# Tuning a minibinder against a bacterial cytoplasmic protein

The target, a bacterial cytoplasmic protein or one domain of it: MRLAHQQSDYVRAHRHCMENRVEVEASALCGCFYCMSIYPPSEIVDWIDDKEALTADCPRCGIDAVIGSASGFPITSEFLNLMNEHWFEGHRSSDRV

The starting minibinder: SMKMLKKKIRKLIRKVEKLSRQILYYTISPEKARSYAGMFKRHLRKFRKTMKNATSSAQLRKLIRKIQNFIRIAQALLQRVMAKYAAANQ

The predicted pose of the binder on its target:
Amino acid sequence: MRLAHQQSDYVRAHRHCMENRVEVEASALCGCFYCMSIYPPSEIVDWIDDKEALTADCPRCGIDAVIGSASGFPITSEFLNLMNEHWFEGHRSSDRV
Amino acid sequence: SMKMLKKKIRKLIRKVEKLSRQILYYTISPEKARSYAGMFKRHLRKFRKTMKNATSSAQLRKLIRKIQNFIRIAQALLQRVMAKYAAANQ
């Protein structure tokens, strides 16, 4: 599974966490690549002003690291972890249980 | 009072700004540096706007908790990027 994701996939996916309100609201599922939480877009209540459009804040951890399934990238623990390892060095502070 | 809460928020914002400069200094990858810079810029803008527009102490106390959470996250990220920086300079 890791070998099926090229480095460009999780680099290319990053842009989908910015200015993404339309895409997120069109998605069946969203995921945060900081805290690894997965949820429907209806759970998103905070939106950040950005250059051209609003950017989603994660409702669980408050970081603007949310991508939606309408991006075409898989909203799975495996893919979100690859993004986390690249963009946040593998750190997850809101995985509290 | 709202004035005292805003004073605390401004102090917390200065700490976020300092963490941003430190993280960007130690971040080796230009693409990651751009990502972190964008994240800090968006959140700082939201923190300042929320403080300016607040109409109650409850709103300001909620903002304080959000900024403190962001600082915890930024401090953890700083430790990670500093470790990578140190390893690259071995």
């Amino acid at each position: 599974m890791r070998l099926a994701h090229q480095q460009s996939d999780y680099v290319r996916a990053h842009r989908h966490c910015m200015e993404n309100r339309v895409e997120v609201e069109a998605s069946a599922l969203c995921g945060c690549f900081y805290c690894m939480s997965i949820y429907p877009p209806s759970e998103i209540v905070d939106w950040i002003d950005d250059k051209e459009a609003l950017t989603a804040d994660c409702p669980r951890c408050g970081i603007d690291a949310v991508i939606g399934s309408a991006s075409g990238f898989p909203i799975t623990s495996e893919f979100l972890n690859l993004m986390n390892e690249h963009w946040f060095e593998g750190h997850r502070s809101s995985d509290r249980v | 009072s709202m004035k005292m809460l805003k004073k605390k928020i401004r102090k917390l914002i200065r700490k976020v700004e300092k963490l941003s400069r430190q993280i960007l200094y130690y971040t080796i990858s230009p693409e990651k540096a751009r990502s972190y810079a964008g994240m800090f810029k968006r959140h700082l803008r939201k923190f300042r706007k929320t403080m300016k527009n607040a109409t109650s102490s409850a709103q300001l106390r909620k903002l304080i908790r959000k900024i403190q959470n962001f600082i915890r996250i930024a401090q953890a990220l700083l430790q990670r990027v500093m470790a990578k920086y140190a390893a690259a300079n071995q």

Nothing here rests on measurement; every structure and outcome is predicted.

## 1. M39I/K66L

Q: Is the M39I/K66L mutant a better binder than the incumbent, our starting design?

A: No, they are predicted to be on par. In the binder's second helix, Met39 only grazes the target's Ile63, Asp64 and Phe88, whereas Ile39 settles against Phe88. In the third helix, Leu66 gives up lysine's salt bridge to target Asp46. A gain and a loss may be cancelling, and neither mutation is kept.

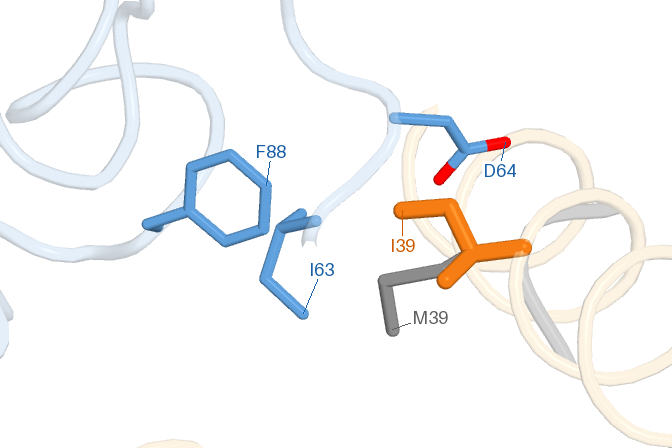
M39I near target Ile63, Asp64 and Phe88, with the old side chain gray, the new one orange and target residues blue. Here and below, any dashes link polar atoms that lie close in one sampled model; only those that persist from model to model count as bonds in the text.

## 2. S35Q/Y36F/I73T

Q: Does S35Q/Y36F/I73T improve, impair or maintain binding?

A: It likely impairs predicted binding. The binder's Gln35 keeps serine's hydrogen bond to target His14 and adds contacts with Trp87 and Phe88. But Phe36, lacking tyrosine's hydroxyl, loses the hydrogen bond to the Trp87 backbone, and Thr73 brings a smaller, more polar group to target Tyr34 and Ile63. Either could outweigh the additions.

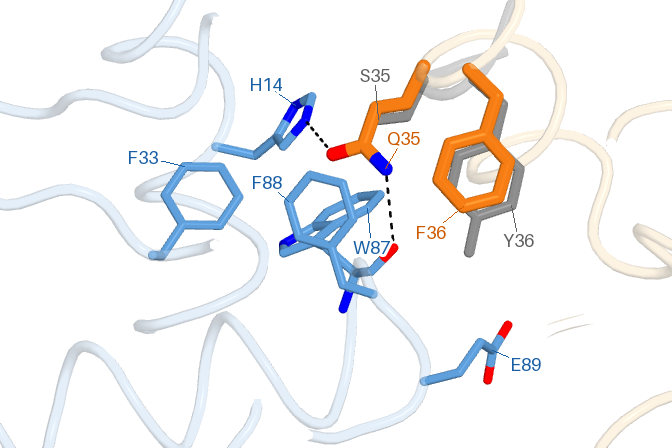
S35Q and Y36F with target His14, Trp87 and Phe88.

## 3. Y36K

Q: Does Y36K help or hurt?

A: It helps predicted binding, and this mutant becomes the incumbent. The binder's Lys36 preserves the hydrogen bond to the backbone of target Trp87, and also lies along Glu89 and forms a salt bridge with it. Lysine probably suits this spot because one flexible, positive side chain can serve both a backbone carbonyl and a nearby acid.

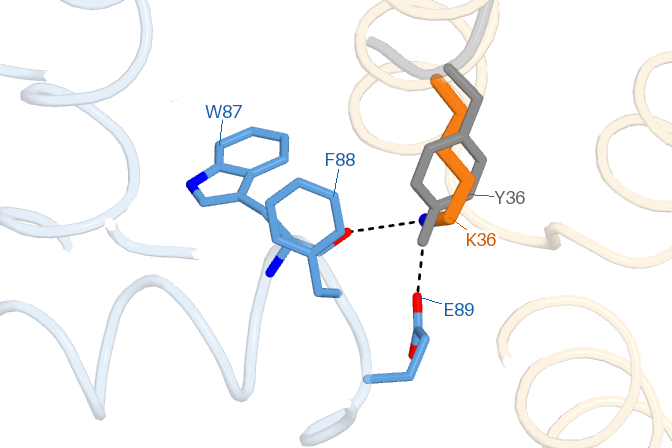
Y36K beside target Trp87, Phe88 and Glu89.

## 4. A76F/R80H

Q: What would you expect from A76F/R80H?

A: Expect much weaker binding. On the binder's third helix, Arg80 spans target Glu89, Gly90 and His91. The shorter His80 hydrogen-bonds to His91 but reaches neither of the others, while bulky Phe76 finds only the partner alanine already had, His91. Lost reach and crowding are both plausible causes.

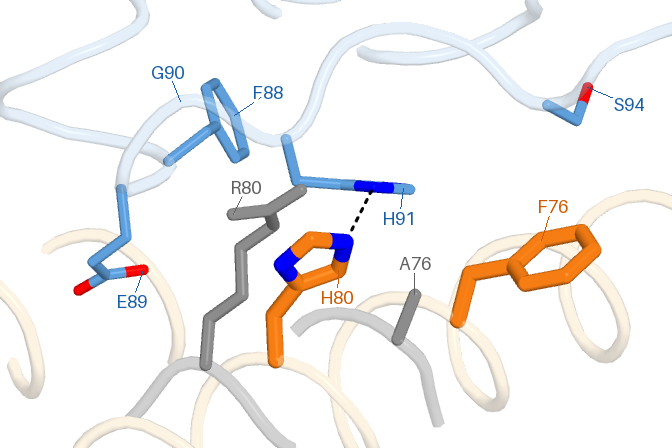
A76F and R80H near target Glu89, Gly90 and His91.

## 5. M39Y

Q: How would M39Y change the binder's engagement with the target?

A: It greatly weakens modelled engagement. The incumbent's Met39 rests on target Ile63 and Phe88, while Tyr39 touches only Phe88. The whole binder shifts, and its Glu31 and Lys32 come away from target Trp87. The ring appears too bulky for this space.

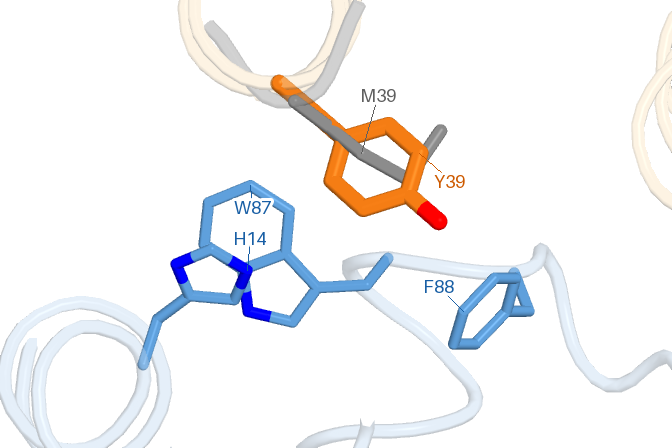
M39Y with target His14, Trp87 and Phe88, the old binder laid onto the new pose.

## 6. I73M/L77H

Q: Is the I73M/L77H mutant a better binder than the incumbent?

A: No, it is predicted to be poorer. Both third-helix residues gain partners: Met73 adds target Cys61, and His77 adds a hydrogen bond to His91. Meanwhile the binder's Lys32 loses its salt bridge to Glu89, and Lys36 its bond to the Trp87 backbone. Local gains may come at the expense of the neighbouring helix.

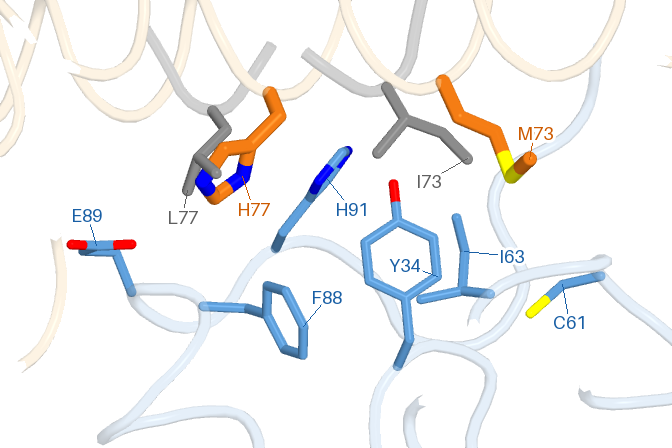
I73M and L77H among target Tyr34, Cys61, Ile63, Phe88 and His91.

## 7. K36Y/R48K/T50D

Q: Does K36Y/R48K/T50D improve, impair or maintain binding?

A: It likely maintains predicted binding, so the incumbent stays. Tyr36 still bonds to the target's Trp87 backbone but drops the Glu89 salt bridge. Binder positions 48 and 50 have no lasting target contact before or after. Given mutant 3, a decline would be natural, and the contacts don't explain its absence.

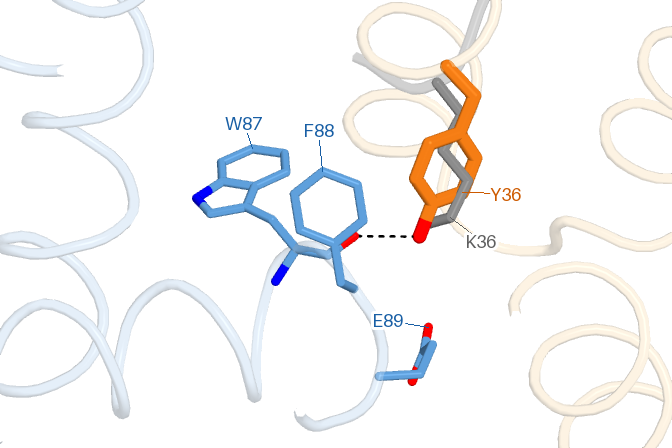
K36Y beside target Trp87, Phe88 and Glu89.

## 8. K32E/I73T/L77I

Q: Does K32E/I73T/L77I help or hurt?

A: It hurts predicted binding badly. The binder's Lys32 bonds to the target's His86 backbone and pairs with Glu89. Glu32 does neither, and sets a negative charge beside that acid. Thr73 and Ile77 retain their predecessors' partners, so repulsion is the obvious suspect, though this mutant doesn't isolate it.

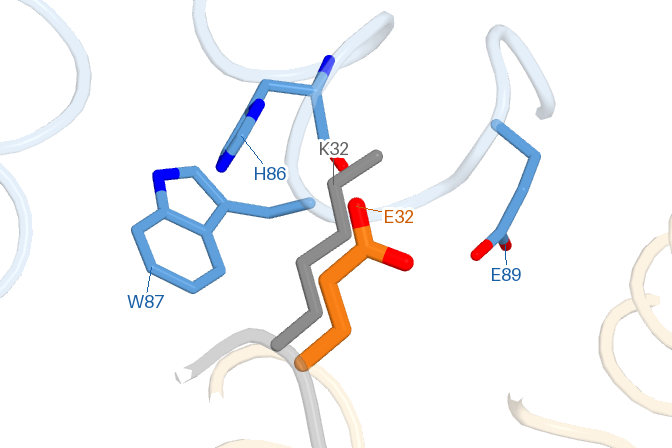
K32E near target His86, Trp87 and Glu89.

## 9. K49R

Q: What would you expect from K49R?

A: Expect roughly unchanged binding. The incumbent's Lys49, on the second helix, has no stable partner, while Arg49 forms a salt bridge with target Asp49. Water competes for such charges, which may be why the pair earns so little. The mutation is not kept.

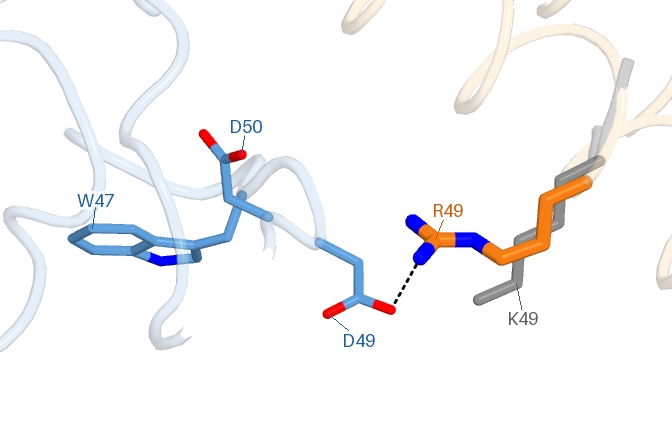
K49R near target Trp47, Asp49 and Asp50.

## 10. K32Q/K36A/R80E

Q: How would K32Q/K36A/R80E change engagement?

A: It sharply weakens modelled engagement. Three positive binder residues around target Glu89 disappear together. Gln32 keeps the bond to the His86 backbone but has no salt bridge, Ala36 loses contact with the target, and Glu80 lays an acid against Glu89. The pattern suggests that this patch prefers a positive partner.

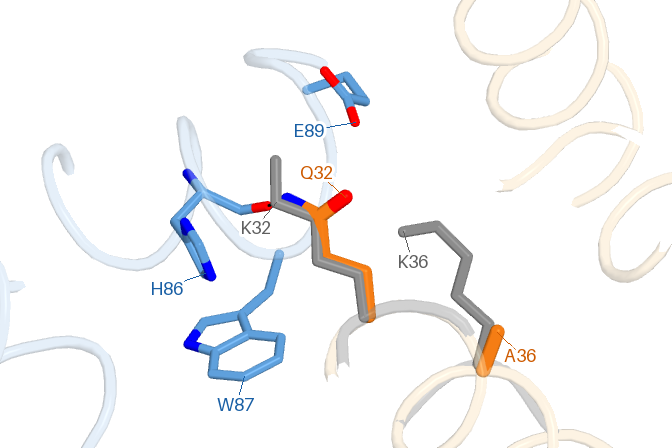
K32Q and K36A with target His86, Trp87 and Glu89.

## 11. K36E/F70M

Q: Is the K36E/F70M mutant a better binder than the incumbent?

A: No, it is predicted to be far poorer. The binder's Glu36 can neither donate a hydrogen bond to the target's Trp87 backbone nor pair with Glu89, and makes no lasting contact. Met70 still rests on target Ile63, as phenylalanine does. The charge reversal looks the likelier cause, though losing the ring may contribute.

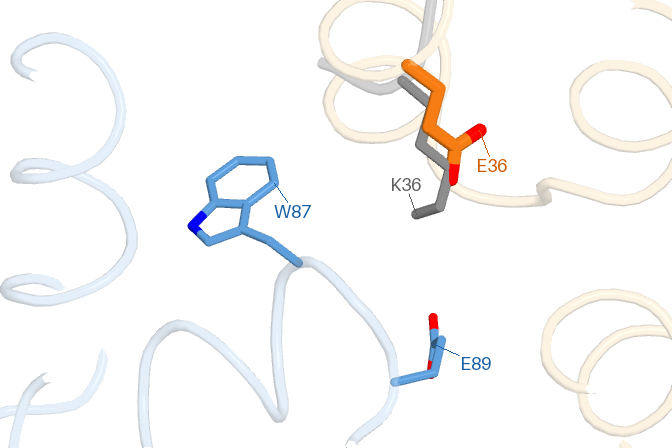
K36E near target Trp87 and Glu89.

## 12. R72H

Q: Does R72H improve, impair or maintain binding?

A: It likely maintains predicted binding. On the binder's third helix, Arg72 sits close to another positive charge, target Arg96. His72 removes that pairing and forms nothing new. Any repulsion near this chain end seems minor, and the incumbent stays.

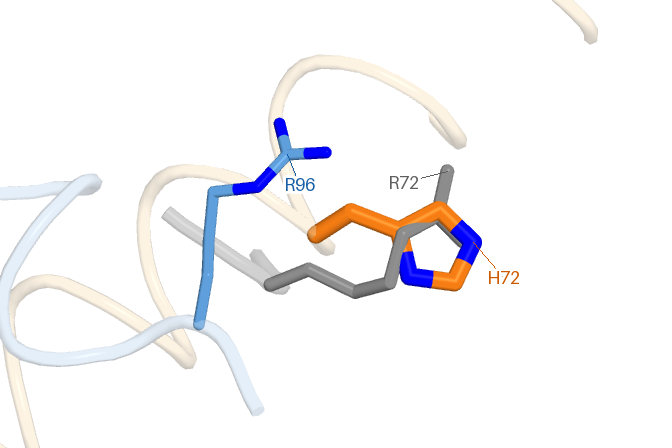
R72H near target Arg96.

## 13. K36D/R42K/R80L

Q: Does K36D/R42K/R80L help or hurt?

A: It hurts predicted binding. The binder's Lys42 forms salt bridges with target Asp50 and Asp64, where the incumbent's arginine pairs only with Asp64. However, Asp36 loses all of lysine's contacts, and Leu80 retains only target His91. Stripping positive charge from around Glu89 again looks costly.

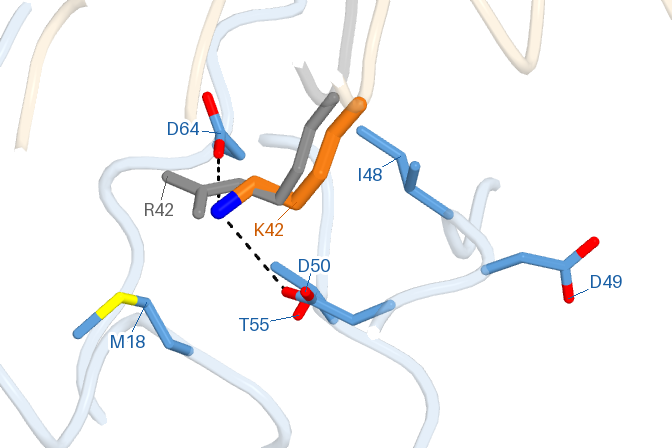
R42K among target Met18, Ile48, Asp50 and Asp64.

## 14. S35D/K41T

Q: What would you expect from S35D/K41T?

A: Expect weaker binding. The binder's Ser35 nestles against target His14 and Trp87 and hydrogen-bonds to the histidine, whereas Asp35 touches only Trp87. Position 41 makes no regular contact with either side chain, so the loss probably comes from placing a charge in serine's spot.

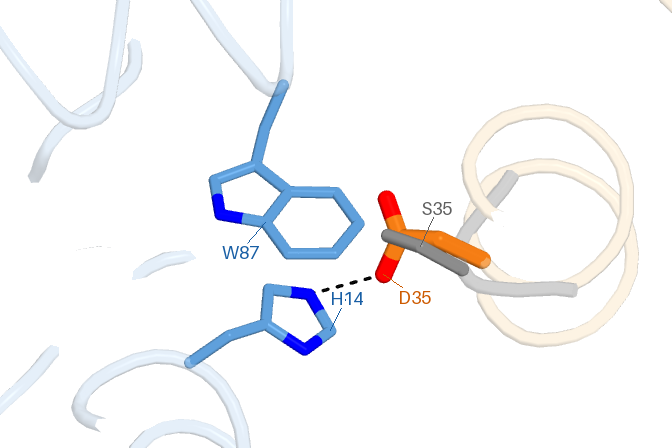
S35D beside target His14 and Trp87.

## 15. E31R/K32M

Q: How would E31R/K32M change engagement?

A: It greatly weakens modelled engagement. The binder's Arg31 rests on target Trp87, as glutamate does. Met32 has roughly lysine's shape but no amino group, and loses both the His86 backbone bond and the Glu89 salt bridge. Binder Lys36 also lets go of the Trp87 backbone. Shape alone seems insufficient at 32, though Arg31 may share the blame.

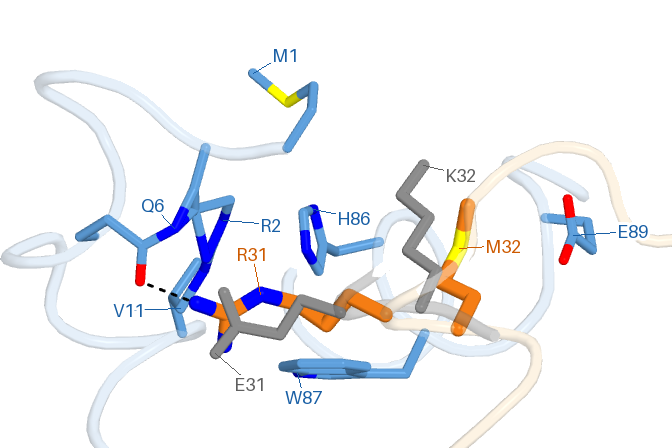
E31R and K32M with target His86, Trp87 and Glu89.

## 16. L5N/M39I/T50R

Q: Is the L5N/M39I/T50R mutant a better binder than the incumbent?

A: Yes, it is predicted to be better, and all three mutations carry forward. The binder's Arg50 reaches target Asp46 for a salt bridge that threonine cannot make, and binder Lys46 joins it. Ile39 sits on target Phe88, while Asn5, in the first helix, stays off the interface. Added positive charge near Asp46 is a plausible reason, but no mutation is isolated. The gain comes despite binder Lys32 losing its Glu89 salt bridge.

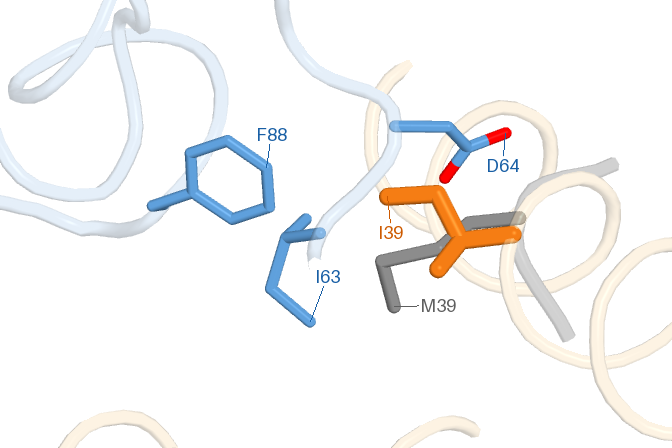
M39I near target Ile63, Asp64 and Phe88.

## 17. K36Y/I39M

Q: Does K36Y/I39M improve, impair or maintain binding?

A: It likely impairs predicted binding. Both binder positions revert to their starting residues. Met39 regains target Ile63, and Tyr36 keeps the Trp87 backbone bond but surrenders the Glu89 salt bridge, even as binder Lys32 and Lys84 pick up that acid. This fits a preference for lysine at 36, although mutant 7 tolerates tyrosine and position 39 may also matter.

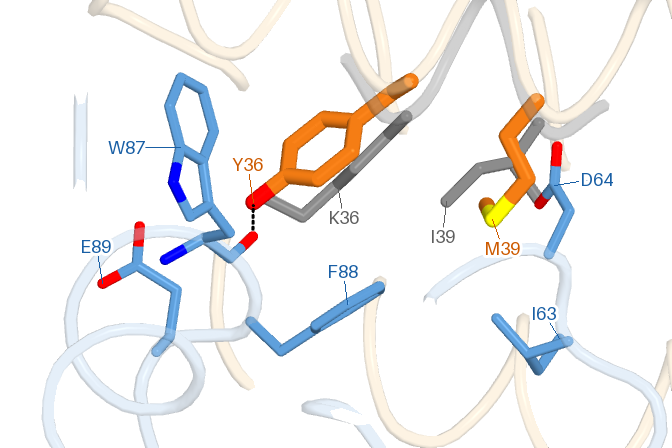
K36Y and I39M with target Ile63, Trp87, Phe88 and Glu89.

## 18. K32Q/I39S

Q: Does K32Q/I39S help or hurt?

A: It hurts predicted binding. The binder's Gln32 keeps the bond to the target's His86 backbone but no longer lies against that residue. Ser39 trades nonpolar contact with Phe88 for a hydrogen bond to Asp64, and binder Leu77 loses Phe88 too. Leaving that aromatic ring less covered is probably part of the cost.

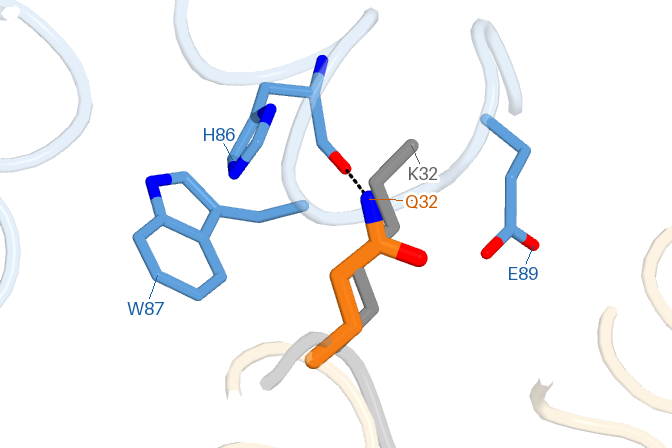
K32Q near target His86, Trp87 and Glu89.

## 19. K46M/I73L

Q: What would you expect from K46M/I73L?

A: Expect stronger binding, and this mutant becomes the incumbent. The binder's Met46 trades salt bridges with target Asp46 and Asp57 for nonpolar contact with Ile48. Both acids still have partners, since binder Arg50 holds Asp46 and Lys66 now reaches both. Leu73 keeps target Tyr34 and Ile63, adding Cys61 and a backbone hydrogen bond to Tyr34. Better hydrophobic fit probably explains the gain, though the two mutations cannot be separated.

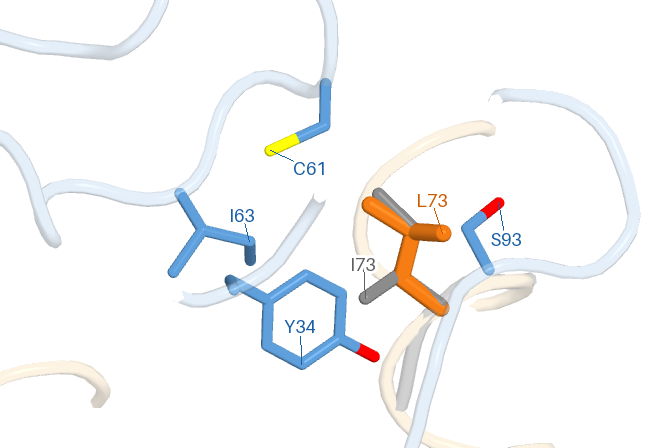
I73L among target Tyr34, Cys61 and Ile63.

## What this target wants from a binder

The best design is mutant 19, which carries L5N/Y36K/M39I/K46M/T50R/I73L. It is predicted to bind far better than the start, with a confidently modelled interface.

Its sequence: SMKMNKKKIRKLIRKVEKLSRQILYYTISPEKARSKAGIFKRHLRMFRKRMKNATSSAQLRKLIRKIQNFIRLAQALLQRVMAKYAAANQ

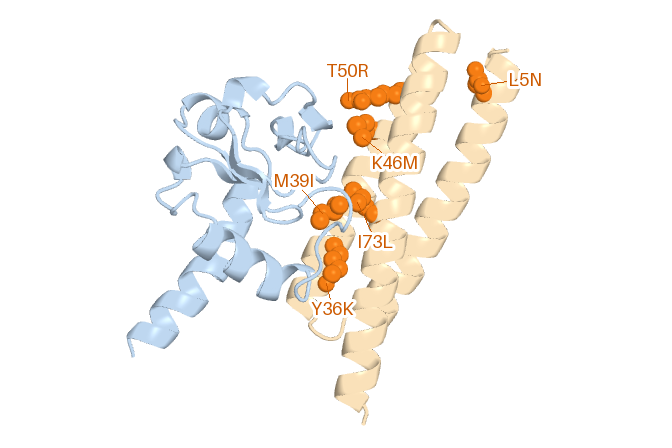
The final complex, with the target pale blue, the binder pale orange and side chains that differ from the start as orange spheres.

The binder's second and third helices carry the interface. Against the target's stretch from His86 to His91, the predictions favor long, positive side chains: Lys32 and Lys36 bonding to the backbone, and Arg80 lying across Glu89 and His91. Lys36 has the most direct support, as an improvement on its own. Beside them, small, neutral Ser35 suits target His14.

In the middle, the predictions favor nonpolar residues that fit: binder Ile39, Phe70, Leu73 and Leu77 over target Tyr34, Ile63 and Phe88, and Met46 on Ile48. Around them, binder Arg42, Arg50 and Lys66 meet the target's Asp46, Asp50, Asp57 and Asp64.

The predictions disfavor tyrosine at binder position 39. With the caution that these come in combinations, they also disfavor acids at 32, 35, 36 and 80, neutral replacements for Lys32, shorter residues at 80, serine at 39 and threonine at 73. An extra contact is not enough by itself, since several mutants add a hydrogen bond or salt bridge with no predicted benefit.